Engineer: The target is a PKD domain-containing protein from Hymenobacter, possibly just one domain of it: MRPPFLFRPAMLATGILLFAACSKKPEACFSVDKGSLSTKVNEEIQLNATCSNDADSYAWEYGDGAIEAGAIVKHKYVRAGTYTVKMTAKGDGKSDTASKEVVIQ

The starting design is a 91-residue minibinder: SRERARQAVRRAIERMREAKRNGGEGGAELREEMANKYRGIVRSVASDDLRRFLAELRELHRQVKDNPRLRQLADAIVALEFAIEKELEAR

Co-folded model of the target and the binder:
């Protein structure tokens, strides 16, 4: 017998608090703490993901082939161009991403 | 070679386990290395080996992620996970 509907309604009525508290999807958020998203070759920028919610790890793609992990990271671009920085916030088997363009002259 | 790249990743994971046993000592150096050195190396590793390493890394991360003293080690683990994930996605 497969009682998922009958079991679920009864469990929903009794166990709603348990399921509602189980997990939340991360909300990705990051800002530039030092430097600027419009800057020059070899100028260091600092990116900060601590405004994110419900995340236990952070991964970065800088758009120039480099990657990194951590809530606060530093990077410099060695060639002029427009890059997309992408940050992935992960938690509880779920993830969310945020992106910003970086213009390097 | 493929075998040398595989052994390099295995040694990195063993260094991470050693750092965990030593209260996070060496975590900052591992974090820096994973950010800079392992992207090229993972490209030379067979997909099945990468999947096995990824499973090991995910378990190790689970063990350390809630300990603030191990934060830099946790970041090192995540960086290597991410490098492997991106390589597998590209294949």
């Amino acid at each position: 017998m497969r009682p998922p509907f009958l079991f679920r309604p009864a469990m929903l009525a009794t166990g709603i608090l348990l399921f509602a508290a189980c997990s939340k999807k991360p909300e990705a958020c990051f800002s530039v703490d030092k430097g600027s998203l419009s800057t020059k070759v070899n100028e260091e920028i600092q990116l900060n993901a601590t405004c994110s919610n419900d995340a236990d790890s952070y991964a970065w793609e800088y758009g120039d082939g480099a990657i990194e992990a951590g809530a606060i990271v530093k990077h410099k671009y060695v060639r002029a161009g427009t890059y997309t920085v992408k940050m992935t916030a992960k938690g509880d088997g779920k993830s969310d991403t945020a992106s910003k363009e970086v213009v390097i002259q | 070679s493929r075998e040398r790249a595989r052994q390099a990743v295995r040694r990195a994971i063993e260094r991470m386990r050693e750092a965990k046993r030593n209260g996070g000592e060496g975590g900052a150096e591992l974090r820096e290395e994973m950010a800079n050195k392992y992207r090229g190396i993972v490209r030379s590793v067979a997909s099945d080996d990468l999947r096995r390493f990824l499973a090991e890394l995910r378990e190790l991360h689970r063990q350390v992620k809630d300990n603030p003293r191990l934060r830099q080690l946790a970041d090192a683990i995540v960086a290597l996970e991410f490098a492997i994930e991106k390589e597998l996605e590209a294949r």

How does it sit?

Analyst: Every structure and binding outcome here is computed, not measured. The binder lies mainly against the target's strands. On its helix 4, D75, V78 and F82 cover a patch including target A59, I67 and A69, while binder E85 and K86 form salt bridges. Helix 2 contributes R31, A35 and R39, and a loop supplies K65.

Engineer: Binder A35 rests against target E68, and binder A79 grazes target I67 and A69. Which way does A35→S/A79→E shift affinity?

Analyst: Downward, by prediction. S35 makes only marginal contact. E79 hydrogen-bonds to the target's A69 backbone but lies against target E68. Repulsion between the acids is plausible, though neither change is isolated.

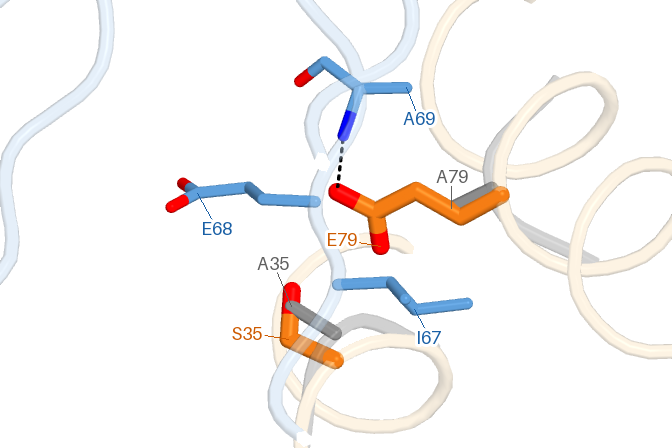
A35→S/A79→E beside target I67, E68 and A69, with old side chains gray, new ones orange and target residues blue. Throughout, dashed lines are the polar contacts of just the one model drawn; the text counts only contacts that most of the models share.

Engineer: Binder D75 lies against target A69 and G70. What consequence does D75→E have?

Analyst: Predicted binding becomes much weaker. E75 touches the same residues, and binder R31 even gains a salt bridge to target E68. The longer acid may fit poorly, but the contacts don't explain the loss.

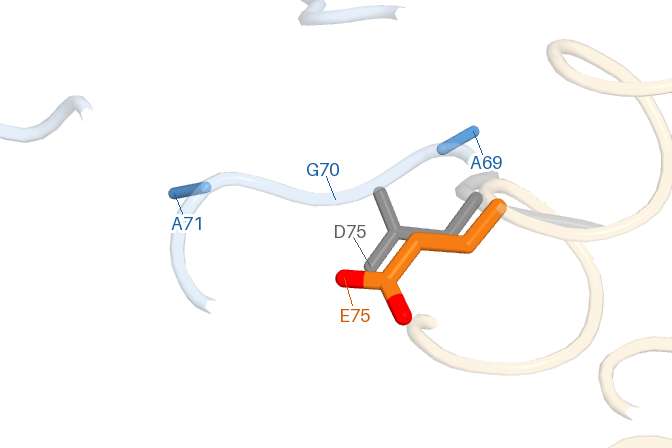
D75→E with target A69, G70 and A71.

Engineer: Binder K86 forms a salt bridge with target E61, near the target's own K86. How does K86→G compare with the incumbent, our best design so far?

Analyst: It is expected to bind far more weakly. Glycine makes no lasting contact, and binder D75 loses target G70, although binder R31 again pairs with target E68. Losing the lysine's bridge probably matters, and glycine may also loosen the helix.

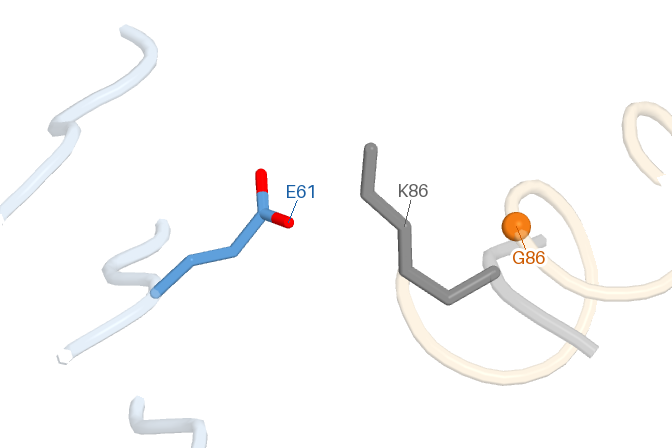
K86→G with target E61.

Engineer: Binder E85 pairs with target K90, and binder D75 touches target A69 and G70. If we make D75→S/E85→Q, do we lose affinity?

Analyst: Yes, predicted affinity falls sharply, and the binder has no reliable placement. Both changes remove a negative charge, and this step cannot separate their effects.

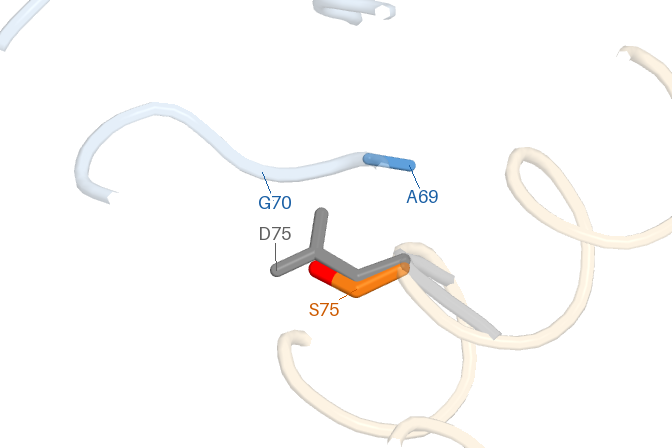
D75→S, laid onto the earlier design's pose, with target A69 and G70.

Engineer: With E85→Q alone, at the partner of target K90, does binding go down?

Analyst: Yes, far down in the prediction, again without a dependable pose. Glutamine has nearly the shape of glutamate but is neutral, which suggests that the charge facing target K90 is what counts. It could also account for the previous step.

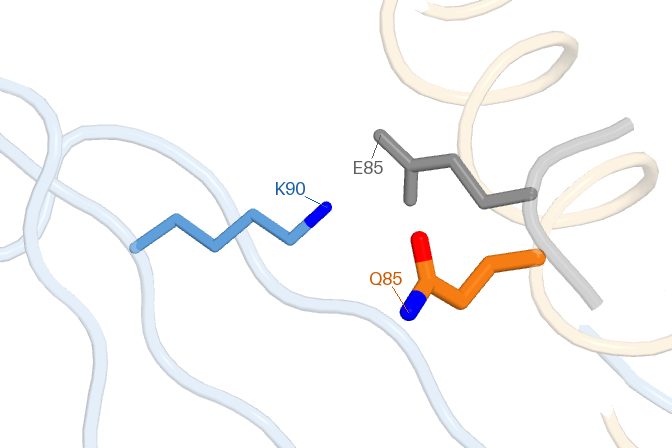
E85→Q, laid onto the earlier design's pose, with target K90.

Engineer: Binder R31 hydrogen-bonds to the backbone of target A69 and I72, and binder F82 covers target A59, E61 and I67. What does R31→A/F82→K do?

Analyst: It severely impairs modelled binding, leaving the docking uncertain. Alanine cannot make arginine's hydrogen bonds, and lysine brings charge onto a partly nonpolar patch. Either could be responsible.

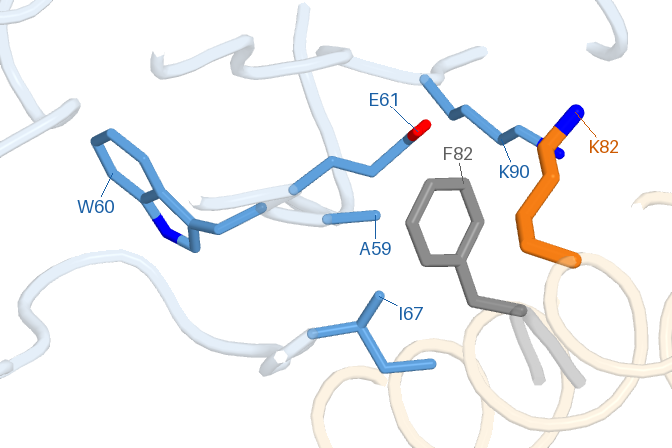
F82→K with target A59, W60, E61, I67 and K90.

Engineer: Binder R39 hydrogen-bonds to the backbone of target G65 and leans on target I67. Which way does R39→Q move affinity?

Analyst: Upward, by prediction, so this variant replaces the start as incumbent. Q39 keeps both contacts, and binder R31 now pairs with target E68. A backbone hydrogen bond needs no charge, so perhaps the shorter, neutral side chain does the same job while giving up less freedom.

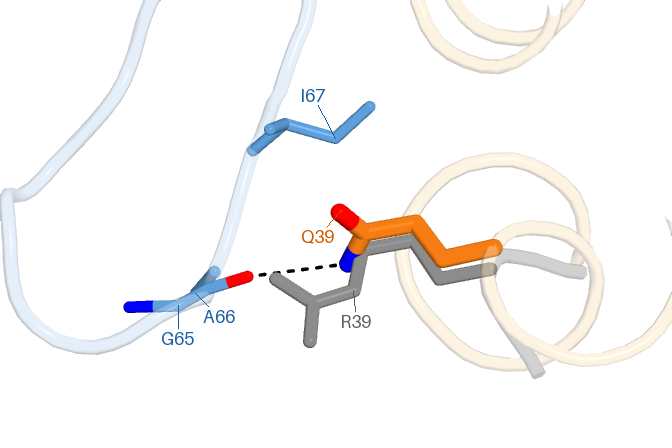
R39→Q with target G65, A66 and I67.

Engineer: Binder K65 forms a salt bridge with target D56, and binder D75 sits on target A69 and G70. What follows from K65→R/D75→K?

Analyst: Computed binding becomes far weaker, with no trustworthy pose. Arginine preserves the loop's charge, whereas K75 reverses a charge near target E68. Position 75 has already resisted a longer side chain, so I suspect it, but K65→R is not cleared.

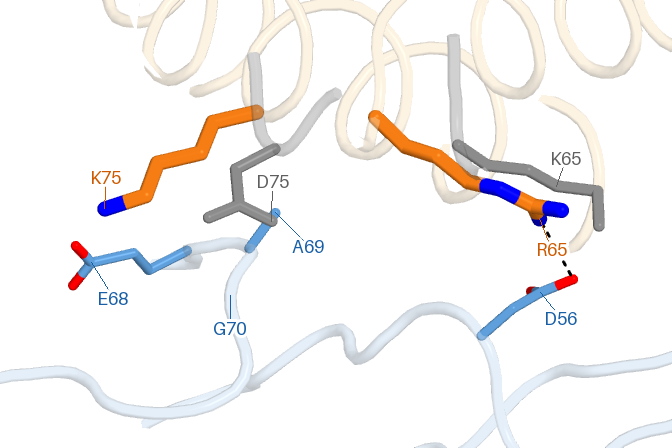
K65→R/D75→K with target D56, E68, A69 and G70.

Engineer: Binder R31 holds target E68 and the backbone of target A69 and I72, while binder A35 also touches E68. How does R31→S/A35→L compare with the incumbent?

Analyst: It is predicted to bind much more weakly. L35 reaches target I67 and E68, but S31 has no stable contact. Serine is probably too short to replace arginine, though the bulkier leucine could share the blame.

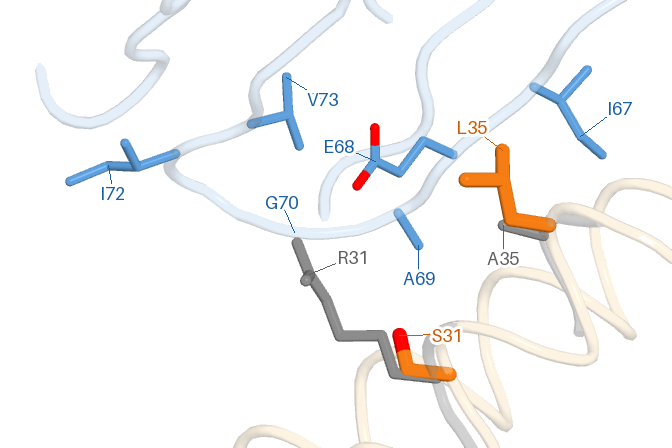
R31→S/A35→L with target I67, E68, A69 and I72.

Engineer: Binder H61 skims target D56 and S57, and binder E85 pairs with target K90. Does H61→K/E85→W cost affinity?

Analyst: Yes, a great deal by prediction, and no clear binding arrangement emerges. Tryptophan removes the charge facing target K90, so the result agrees with E85→Q. The effect of H61→K itself remains unknown.

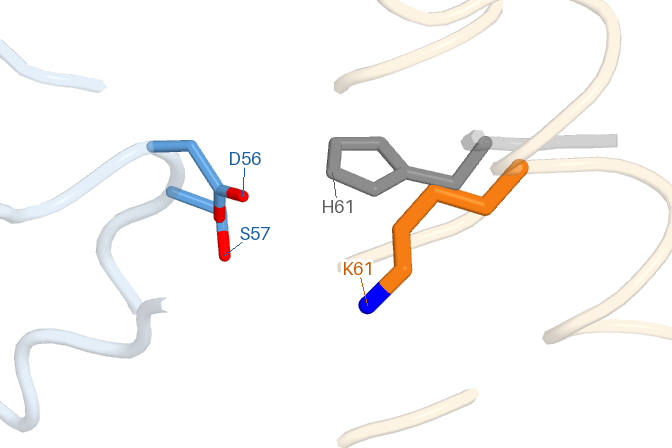
H61→K with target D56 and S57.

Engineer: Binder F82 spans target A59, E61 and I67. After F82→L, does binding drop?

Analyst: Yes, modelled binding drops steeply. Leucine retains target A59 and I67 but misses E61. Being hydrophobic seems insufficient here, and the broad, flat ring probably covers the strand surface better.

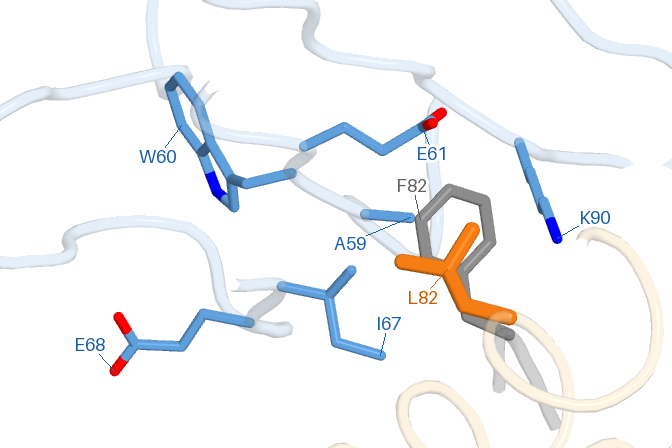
F82→L with target residues including A59, E61 and I67.

Engineer: Binder Y38, on helix 2, has no persistent target contact. What does Y38→F do?

Analyst: It leaves predicted binding about the same, so the incumbent stays. F38 also lacks a lasting contact, while binder Q39 adds a hydrogen bond to the target's I67 backbone. The tyrosine hydroxyl appears dispensable.

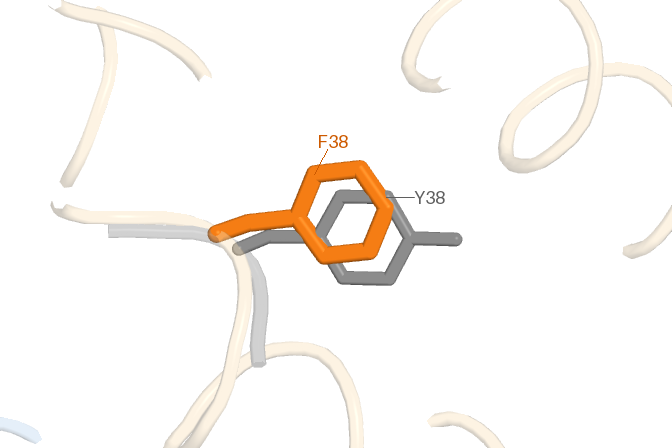
Y38→F, with no target residue close enough to draw.

Engineer: Binder K86 lies against target E61 and forms a salt bridge with it. In which direction does K86→E shift affinity?

Analyst: Far downward, by prediction, and the binder's position becomes uncertain. The change would set an acid opposite target E61, turning attraction into repulsion. Together with K86→G, it suggests that this position needs its positive charge.

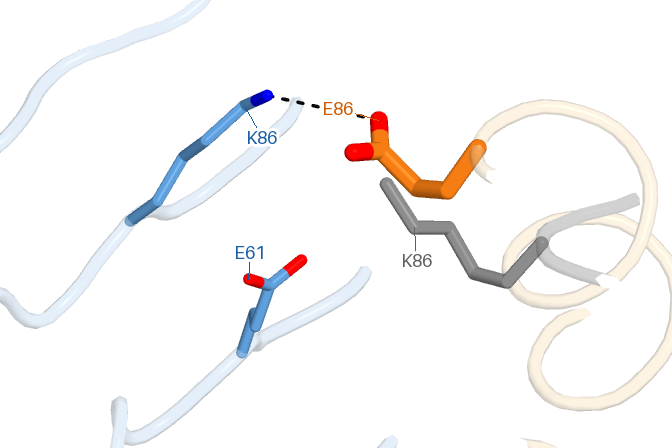
Binder K86→E with target E61 and the target's own K86.

Engineer: Binder M16, on helix 1, lacks a lasting target contact, as does binder Y38. What consequence does M16→I/Y38→F have?

Analyst: Predicted binding becomes stronger, and both changes join Q39 in the incumbent. Neither residue steadily engages the target. Binder R31 even loses its hydrogen bond to target A69, and binder A35 its contact with target E68, so contacts don't explain the gain. Since Y38→F alone is roughly neutral, I16 is implicated, perhaps through internal packing, alone or with F38.

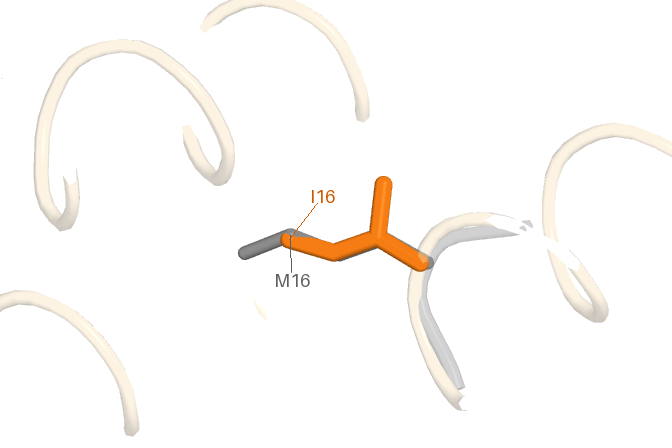
M16→I, with no target residue close enough to draw.

Engineer: Binder F82 covers target A59, E61 and I67, and its helix neighbour A83 just brushes target I67. How does F82→W/A83→R bind compared with the incumbent?

Analyst: Far more weakly, in the prediction. W82 keeps the old partners and extends to target T88 and K90. R83 hydrogen-bonds to the target's G65 backbone and rests on I67, exactly the contacts that binder Q39 now loses. Arginine may displace the glutamine, or the larger ring may disturb the fit, and this step cannot tell which.

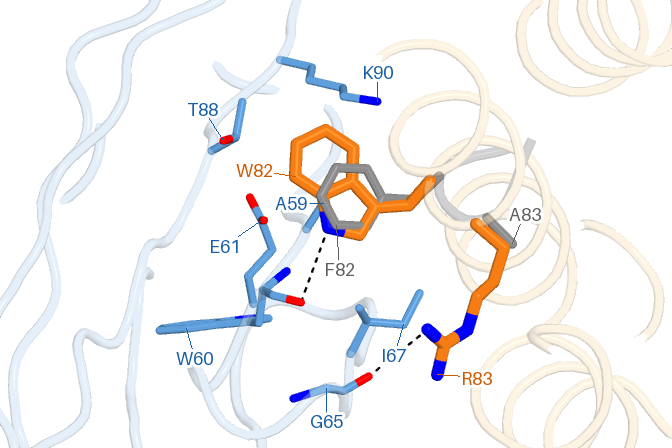
F82→W/A83→R with target A59, E61, G65, I67, T88 and K90.

Engineer: Binder V78 nestles against target S57 and A69. If we make V78→I, do we lose affinity?

Analyst: Yes, computed affinity falls a long way. I78 touches the same pair and binder A35 regains target E68, but binder K65 no longer lies snugly against target D56. One extra carbon in a tight space may nudge the binder out of position, though these modest shifts hardly explain so large a loss.

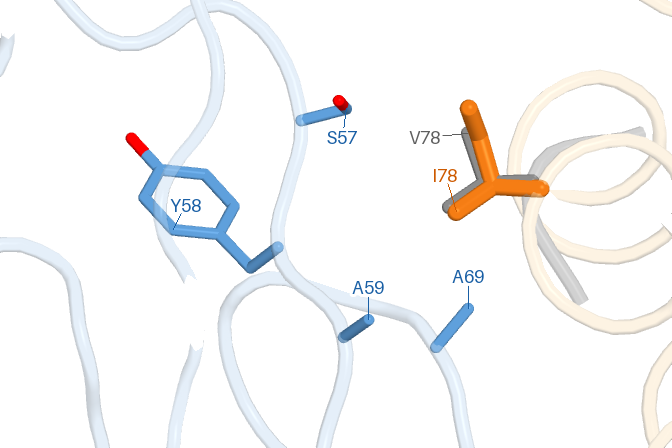
V78→I with target S57, Y58, A59 and A69.

Engineer: And after V78→H, at that same spot against target S57 and A69, does binding go down?

Analyst: Yes, it is expected to go down greatly, with no settled placement on the target. Histidine is larger and more polar than valine. Since nonpolar isoleucine also fares badly, limited room is the simplest inference that fits both.

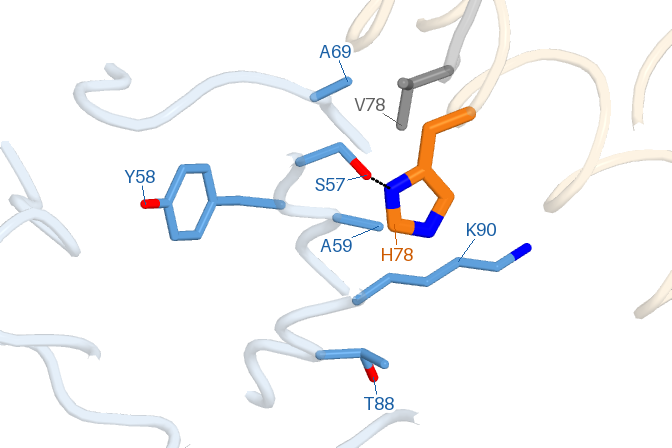
V78→H with target S57, Y58, A59, A69, T88 and K90.

Engineer: Which design comes out best overall?

Analyst: The incumbent carrying M16→I/Y38→F/R39→Q, which is predicted to bind far better than the start and has a confidently modelled interface: SRERARQAVRRAIERIREAKRNGGEGGAELREEMANKFQGIVRSVASDDLRRFLAELRELHRQVKDNPRLRQLADAIVALEFAIEKELEAR

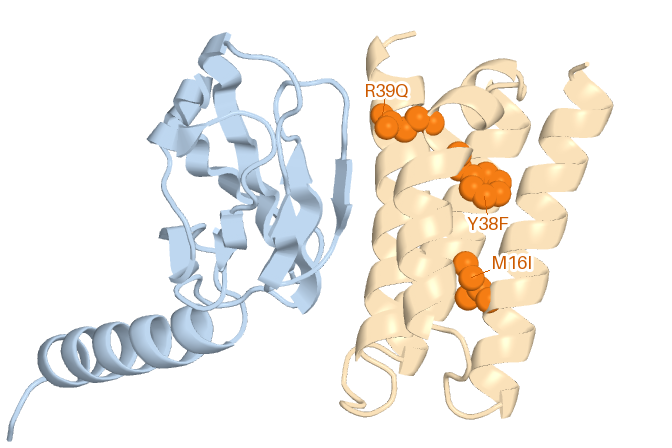
The whole final complex, with the target pale blue, the binder pale orange and the side chains that differ from the start as orange spheres.

Engineer: What does this target want from a binder?

Analyst: The predictions favor a closely fitted helix 4 across the target's strands. That means a compact valine at binder 78 against target S57 and A69, a phenylalanine at 82 over target A59, E61 and I67, and a short aspartate at 75 by target A69 and G70. They also favor matched charges, with an acid at binder 85 facing target K90 and a lysine at binder 86 facing target E61.

Around that core, glutamine is preferred to arginine at binder 39, beside the target's G65 backbone. Binder R31 and K65 pair with target E68 and D56 and look worth keeping, although neither is changed alone. Away from the contacts, binder I16 with F38 improves predicted binding.

The predictions argue against neutralizing binder 85, removing or reversing the charge at 86, lengthening 75, enlarging 78 or trading the ring at 82 for leucine. With less certainty, they also disfavor an acid at binder 79 beside target E68, and added bulk at binder 82 and 83 together, even though it reaches more of the target.